# Fitting a minibinder to a MarR-type protein

How does a small protein grip a surface that is partly oily and partly polar? This site offers methionines, leucines and tyrosines to pack against, mixed with charged side chains and a loop with exposed backbone. Burying the oily groups pays, but burying a polar group without a partner costs energy.

The target is an HTH MarR-type domain-containing protein from Paenibacillaceae, and the binder has 88 residues. Every structure and binding effect here is computed, not measured.

Target sequence: MKLDKREQLSNMVARQMMTLVANYAKILDNDLTGPQYYVLQTLAYEGQQTSSYFANALNVTLSAVTNLSNKLVSKGYIERVASSEDRRQVYLKITEQGREVEARMIAKYRELNEGLWSDFSDQEMDVLIASYEKMIEHLQLKIGRSNEDSQTND

Starting binder: SNSVEKEFIDAVKEELEKVAKEQPEQKEEAEDLIQKLDDFEKDNEITEDTELEDPEAMAELMSILAKAQEFLWWHSEGAGAFFSLLFQ

Folding the sequences together gives this model.
Amino acid sequence: MKLDKREQLSNMVARQMMTLVANYAKILDNDLTGPQYYVLQTLAYEGQQTSSYFANALNVTLSAVTNLSNKLVSKGYIERVASSEDRRQVYLKITEQGREVEARMIAKYRELNEGLWSDFSDQEMDVLIASYEKMIEHLQLKIGRSNEDSQTND
Amino acid sequence: SNSVEKEFIDAVKEELEKVAKEQPEQKEEAEDLIQKLDDFEKDNEITEDTELEDPEAMAELMSILAKAQEFLWWHSEGAGAFFSLLFQ
């Protein structure tokens, strides 16, 4: 069936997302669930955080945070550190081994993205950048006004 | 001539099946999601040669996949971190 350009582009975007997801799944080889990886990544970029921080961020109990983090601790990716100010607070801190796992995943992600663009000229990339900027802006307006407060003119 | 939609649906079902087998508490929801994908494939005649062009069918597929992605994010080891790209 021959679609108009708008329908064709919409289908192509959906297919691009599916293809990208399938390729990442084959490349990213780790044994962590989504919440476990979120904890690891957060600690890598934001530094140590309390278990309460993650309970609130994930909307789960402290017991659930302890449970999901047990695997990270047993693999040596994070460690638990007691708070001197509040003995009920447990801080989670990333280890060197945890940083190495995070770095490997970022490197695989970067490798996939670099190969994606190798067949494009600078002019083709300029057109794509402008096109994606328009598309992202349109979708952000459709999502709602709450995102407007995070889009200060920087 | 491999369908991107068919390949992705199969990959998602494979992960759902692993969760159902390994985690009895999650089995019912995982099998329900598998059934929704099976029904979608039947209703839209998805085969290895099919390219899904109907926008309403594509929207329905993306809705099912969003629910599957959220479920797998919580419960699938290995693939969960990757599905975070869709959950964002």

Each design is compared with the parent, the best binder up to that point.

## E53Y

The binder's Glu53, in a loop, packs against the target's Leu3 and makes a backbone hydrogen bond to Asn11. Is the E53Y design predicted to hold the target as well as before? Yes, just as well. Tyrosine keeps the Leu3 contact, and the loss of the hydrogen bond, along with some distant contacts, has little apparent cost.

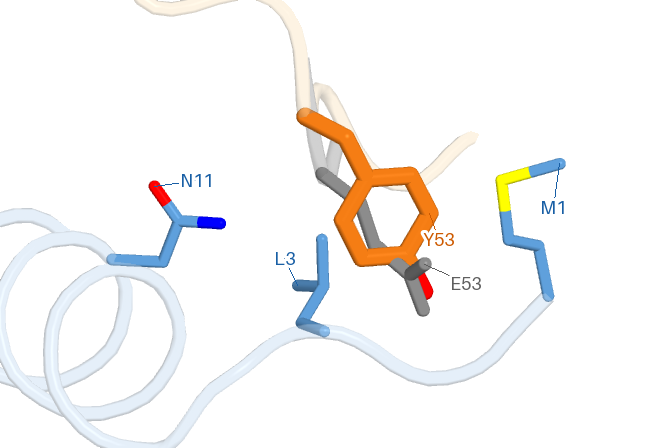
E53Y beside the target's Leu3 and Asn11, with the old side chain gray, the new one orange and target residues blue. Only one of the repeated predictions is pictured each time, with dashes for its possible hydrogen bonds; only those that persist from model to model count as bonds in the text.

## E77P

The binder's Glu77, in another loop, touches the target's Asp31 and forms a salt bridge with Lys71. Would you expect E77P to loosen the hold? No, the predicted hold is about the same. Proline still meets Asp31, so the salt bridge seems dispensable.

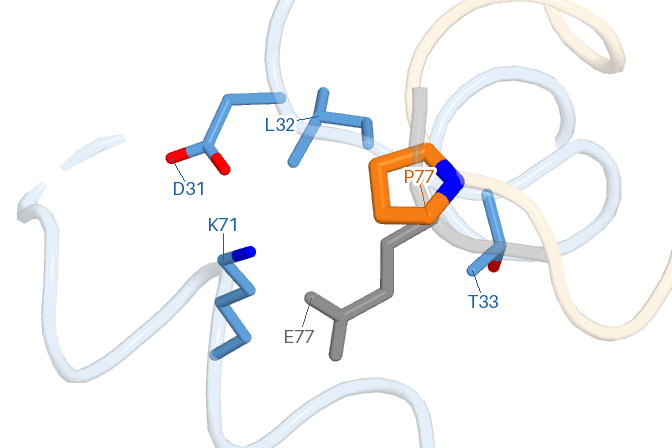
E77P with the target's Asp31, Thr33 and Lys71.

## P55Q

Pro55, in the binder's third helix, rests on the target's Glu7. Weaker or stronger with P55Q? Neither, in the prediction. Glutamine makes the same contact, suggesting that the proline ring is not essential.

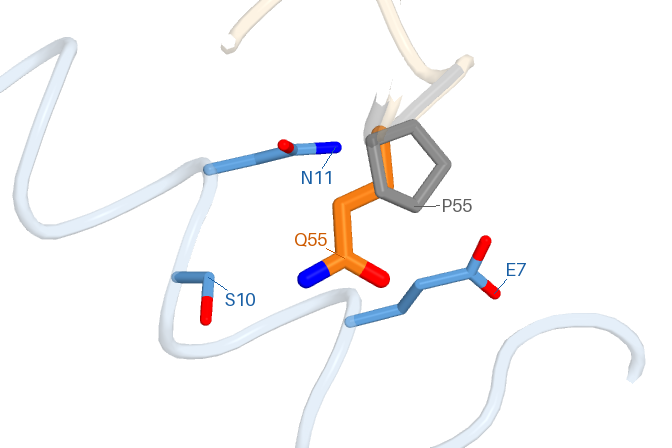
P55Q with the target's Glu7, Ser10 and Asn11.

## E53R

E53R reverses the charge of the binder residue that meets the target's Leu3 and Asn11. Is this a predicted improvement or a regression? Neither; it is on par with the parent. Arginine only grazes those residues. With tyrosine also tolerated, this position probably contributes little.

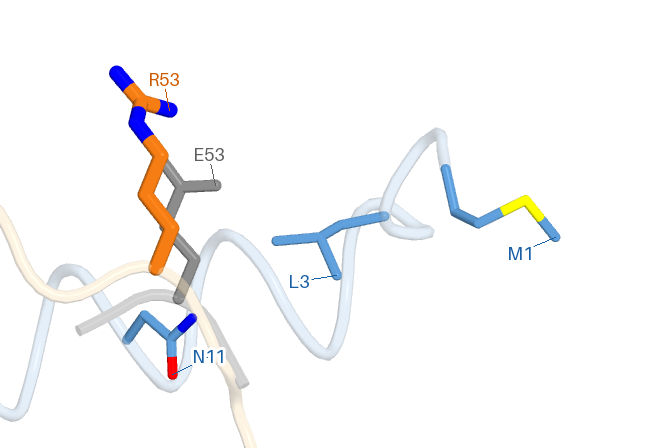
E53R near the target's Leu3 and Asn11.

## A81G

Ala81, in the binder's fourth helix, sets its methyl group against the target's Tyr37. Does the A81G design hold on as well in the model? Yes, about equally. Glycine gives up that packing and only skims the target's loop around Leu32, so the methyl appears to add little.

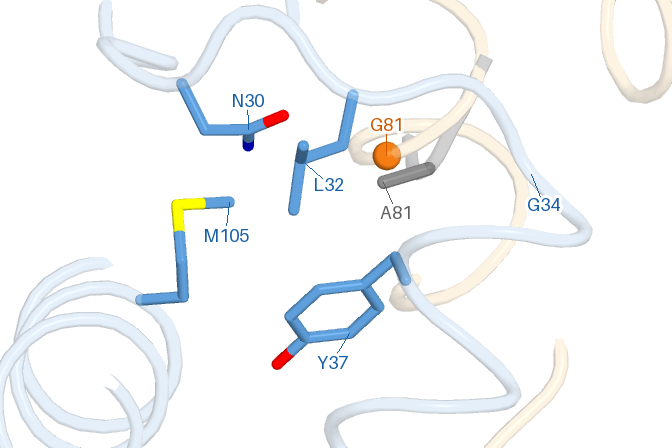
A81G with the target's Leu32, Gly34 and Tyr37.

## H75L

His75, late in the binder's third helix, hardly reaches the target's Thr33. Would you expect H75L to loosen the hold? Yes, the predicted loss is large. The model can no longer place the binder reliably, and so faint an original contact does not explain why.

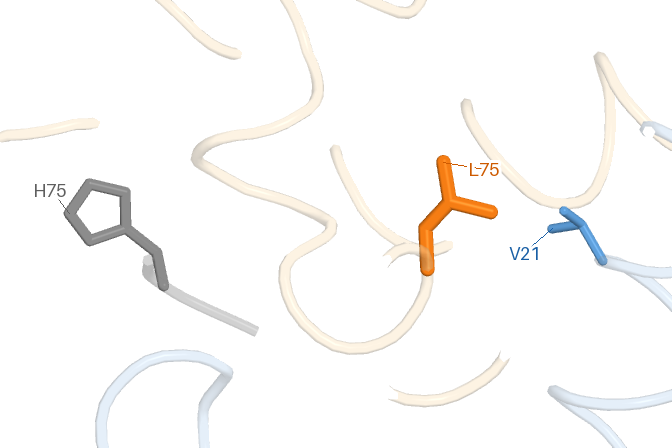
H75L laid onto the parent's pose, with the target's Val21.

## L85I

Leu85, in the binder's fourth helix, lies against the target's Tyr24. Weaker or stronger with L85I? Neither, by prediction. Isoleucine settles on the target's Tyr109 instead, plausibly trading one hydrophobic contact for a similar one.

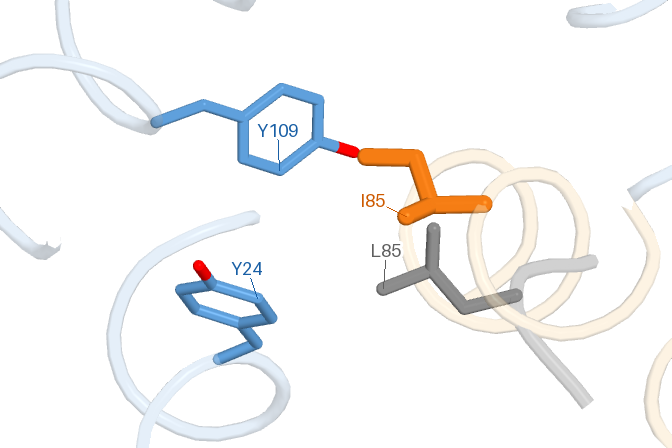
L85I with the target's Tyr24 and Tyr109.

## E5D, M58K, L65F and G80N

The binder's Glu5, Met58 and Leu65 all pack on the target's Met18, and Met58 also reaches Ala14. The binder's Gly80 sits lightly beside the target's Leu32 to Gly34. Are E5D, M58K, L65F and G80N together an improvement or a regression? A predicted regression.

Asp5 forms a salt bridge with the target's Arg15, while the binder's Glu51 loses its own. Phe65 stays on Met18, Asn80 brushes Gly34, and Lys58 finds no lasting partner. Putting a charge beside an oily patch could be costly, but no single replacement can be blamed.

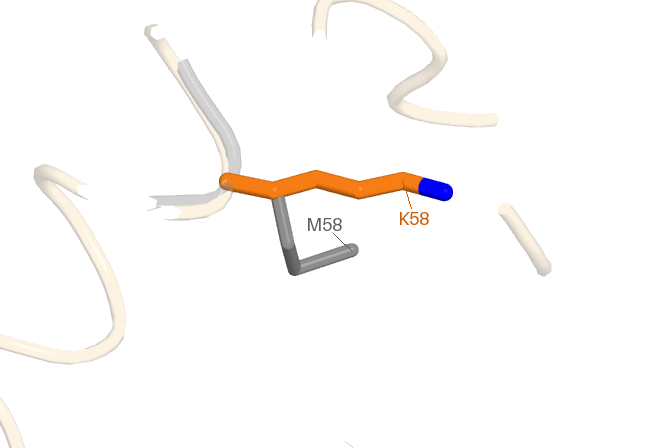
M58K with the parent laid onto the new pose, where no target residue is near enough to draw.

## V4P, Q35K, H75Y and S84T

The binder's Val4, in the first helix, packs on the target's Arg15, while Gln35, in the second, has no regular contact. The binder's His75 and Ser84 just brush the target's Thr33 and Gly34, respectively. With V4P, Q35K, H75Y and S84T, is the design predicted to hold on as well? Yes, and even better, so it becomes the parent.

Thr84 hydrogen-bonds to the backbone of the target's Gly34 and packs on Tyr37 and Tyr38, while the other replacements leave their contacts much as they were. Threonine's hydroxyl and methyl plausibly suit this mixed surface, but the credit belongs to the group. Position 75 evidently accepts tyrosine here, so histidine itself is not required.

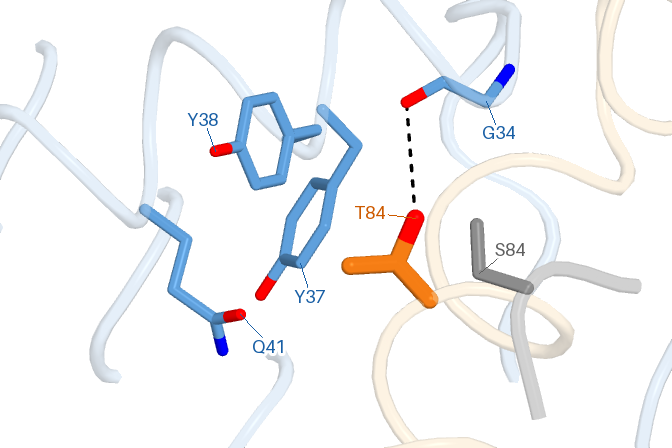
S84T with the target's Gly34, Tyr37, Tyr38 and Gln41.

## A81R

In this parent, the binder's Ala81 touches the target's Tyr37 and Met105. Would you expect A81R to loosen the hold? Yes, greatly, according to the prediction. Arginine keeps only the Tyr37 contact. Since glycine was tolerated, the likely trouble is a long, charged side chain in a tight, largely nonpolar space.

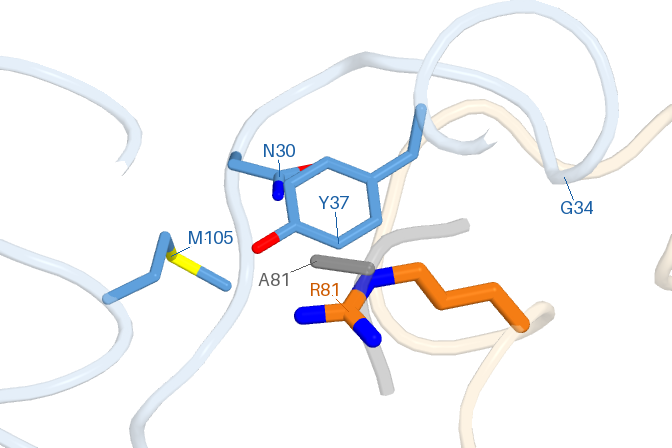
A81R with the parent laid onto the new pose, showing the target's Tyr37 and Met105.

## M62K

Met62, in the binder's third helix, packs against the target's Ala14. Weaker or stronger with M62K? The prediction says neither. Lysine keeps that contact and hydrogen-bonds to the target's Ser10, perhaps offsetting the packing that the binder's Met58 loses on Ala14 and Met18.

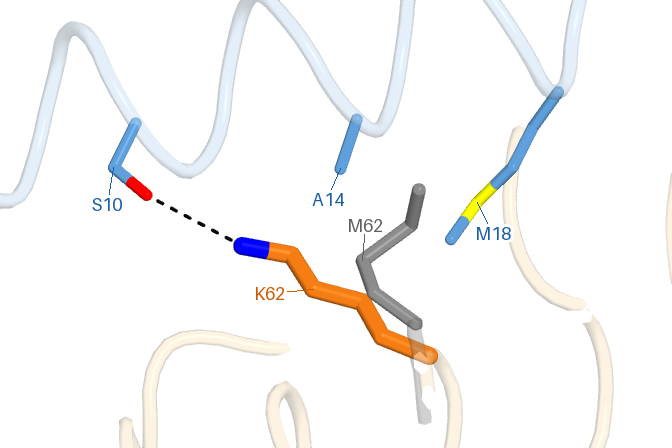
M62K with the target's Ser10, Ala14 and Met18.

## E77P revisited

The binder's Glu77 still touches the target's Asp31 and pairs with Lys71. Is E77P an improvement or a regression on this parent? Neither; predicted binding is on par. Proline rests on Asp31 and Thr33, again suggesting that the salt bridge is optional.

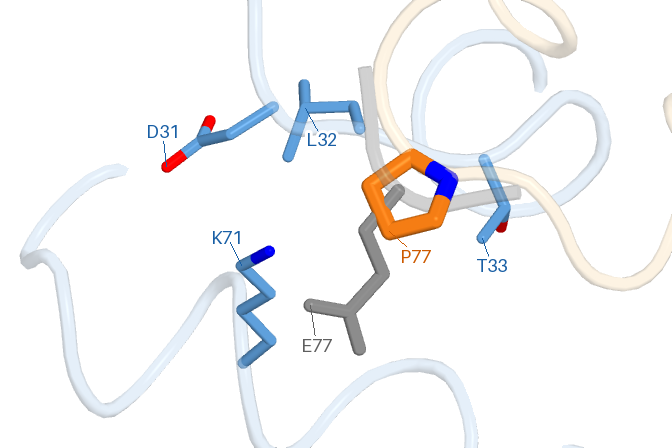
E77P with the target's Asp31, Leu32, Thr33 and Lys71.

## L85Y

The binder's Leu85 now sits among the target's Tyr37, Ile106 and Tyr109. Does the L85Y design hold on as well as before? No, it is predicted to hold less well. Tyrosine keeps this packing and even adds hydrogen bonds to the target's Tyr37 and Glu102, so the contacts do not explain the loss. Isoleucine was tolerated earlier, and the pocket may prefer something smaller and wholly nonpolar.

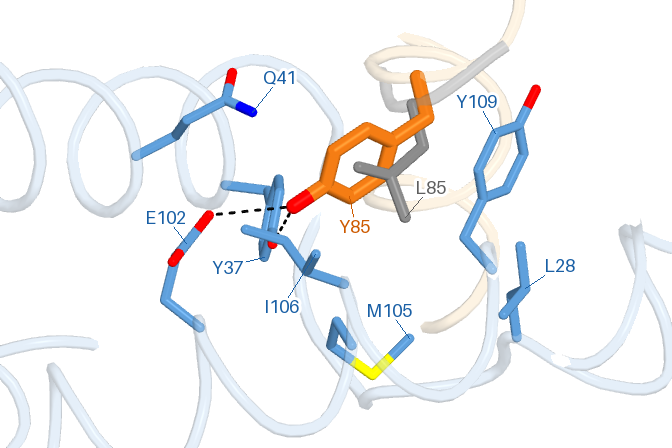
L85Y among the target's Tyr37, Glu102, Ile106 and Tyr109.

## G80E

The binder's Gly80 shares a backbone hydrogen bond with the target's Leu32. Would you expect G80E to loosen the hold? Yes, the modelled hold loosens. Glutamate hydrogen-bonds to the target's Asn30 and packs on Tyr37, but the Leu32 bond disappears, as do contacts made by the binder's Ala81, Phe82 and Thr84. A side chain here probably disturbs the close backbone fit. Asn80 also appeared in a weaker design, though with other replacements.

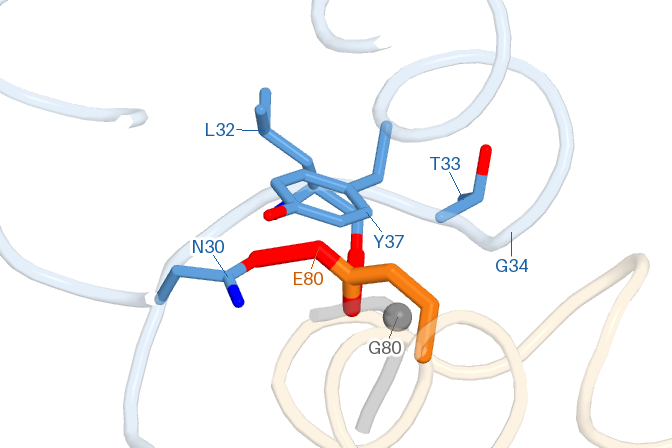
G80E with the target's Asn30, Leu32, Gly34 and Tyr37.

## L65F

Leu65, in the binder's third helix, packs on the target's Met18. Weaker or stronger with L65F alone? Stronger, in the prediction, and this design becomes the parent. Phenylalanine reaches the target's Met17 and Val21, and its broad ring probably covers this oily face more fully. The same replacement was part of a weaker design on the starting binder, which shows how little a group's outcome says about each member.

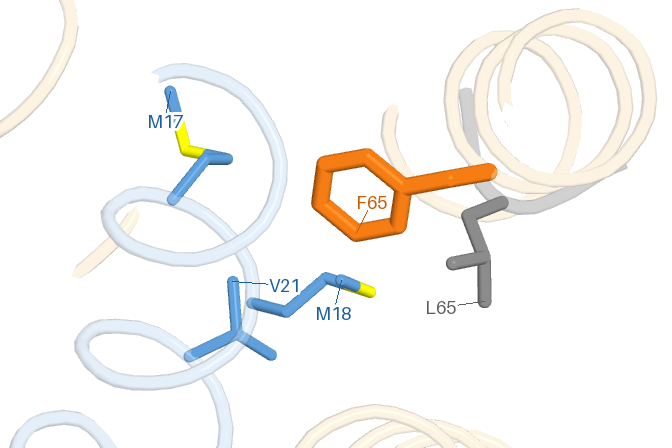
L65F with the target's Met17, Met18 and Val21.

## L52Q

The binder's Leu52, in a loop, makes only glancing contact with the target's Asn11 and Arg15. Is L52Q an improvement or a regression? A predicted improvement, and it is carried forward. Gln52 gains a hydrogen bond to Arg15 involving the backbone, and a polar residue plausibly suits these neighbours better than leucine. Farther away, the binder's Glu77 switches its salt bridge from the target's Lys71 to Lys75, so the gain may not be purely local.

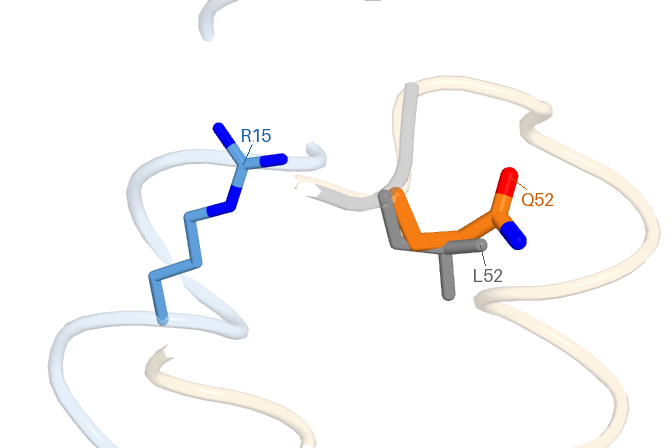
L52Q beside the target's Arg15.

## A79I

Ala79, in the binder's fourth helix, packs on the target's Tyr24. Is the A79I design expected to hold on as well? Yes, just as well. Isoleucine meets the target's Leu28 instead, and with other packing both gained and lost, the extra bulk seems to bring no net benefit.

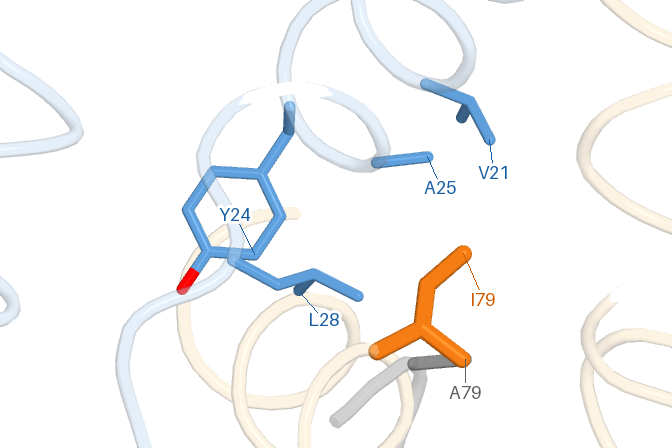
A79I with the target's Val21, Tyr24 and Leu28.

## A81F

The binder's Ala81 now packs on the target's Leu32 and Tyr37 and shares a backbone hydrogen bond with Leu32. Would you expect A81F to loosen the hold? Yes, the predicted hold loosens. The ring reaches the target's Leu28, Tyr37, Met105, Ile106 and Tyr109, but the Leu32 bond is lost, along with the bonds from the binder's Gly78 to Asn30 and Leu32. Taken with glycine and arginine, this suggests that bulk here disrupts the backbone pairing or nearby packing, even without a charge.

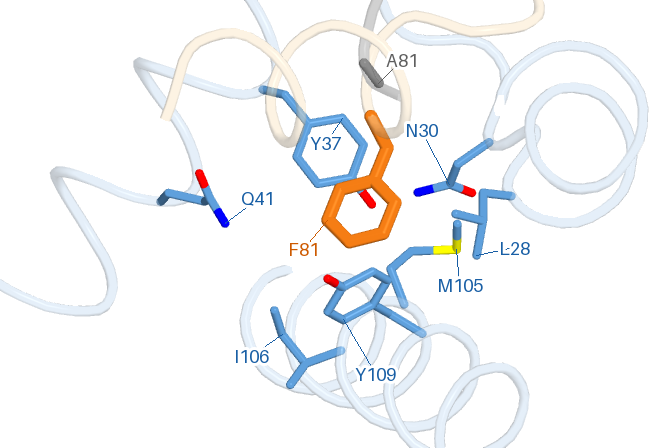
A81F among the target's Leu28, Tyr37, Met105 and Tyr109.

## The overall best design

The best design carries V4P, Q35K, L52Q, L65F, H75Y and S84T. It is predicted to bind far better than the starting binder, with a confidently modelled interface.

Final binder: SNSPEKEFIDAVKEELEKVAKEQPEQKEEAEDLIKKLDDFEKDNEITEDTEQEDPEAMAELMSIFAKAQEFLWWYSEGAGAFFTLLFQ

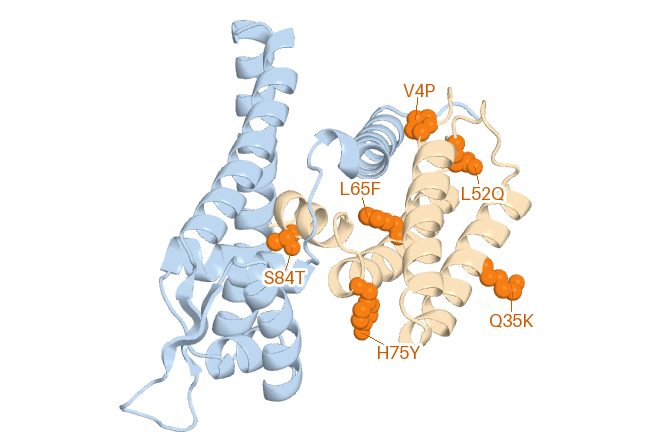
The final complex, with the target pale blue, the binder pale orange and side chains that differ from the start as orange spheres.

## What this target wants

The predictions favor hydrophobic cover along the target's helix from Ala14 to Leu28. The binder supplies it with Phe8, Met58, Leu61, Phe65, Phe82 and Phe83, and among these phenylalanine at 65 has direct support. The binder's Trp73 and Trp74 cover the target's Pro35 and its surroundings, though neither was varied.

Beside the target's loop from Asn30 to Gly34, the predictions favor small residues and backbone hydrogen bonds: glycine at binder position 80, and alanine or glycine at 81. The binder's Gly78 adds backbone bonds, and Thr84 fits nearby, although its own contribution is not isolated. Binder position 85 suits leucine or isoleucine, and position 52 does better with glutamine near the target's Arg15. Binder positions 53, 55, 62, 77 and 79 tolerate the replacements tried.

The predictions argue against bulk at binder position 81, glutamate at 80, tyrosine at 85 and leucine at 75. On this target, extra contacts do not by themselves mean stronger predicted binding, especially when they come at the expense of the backbone fit.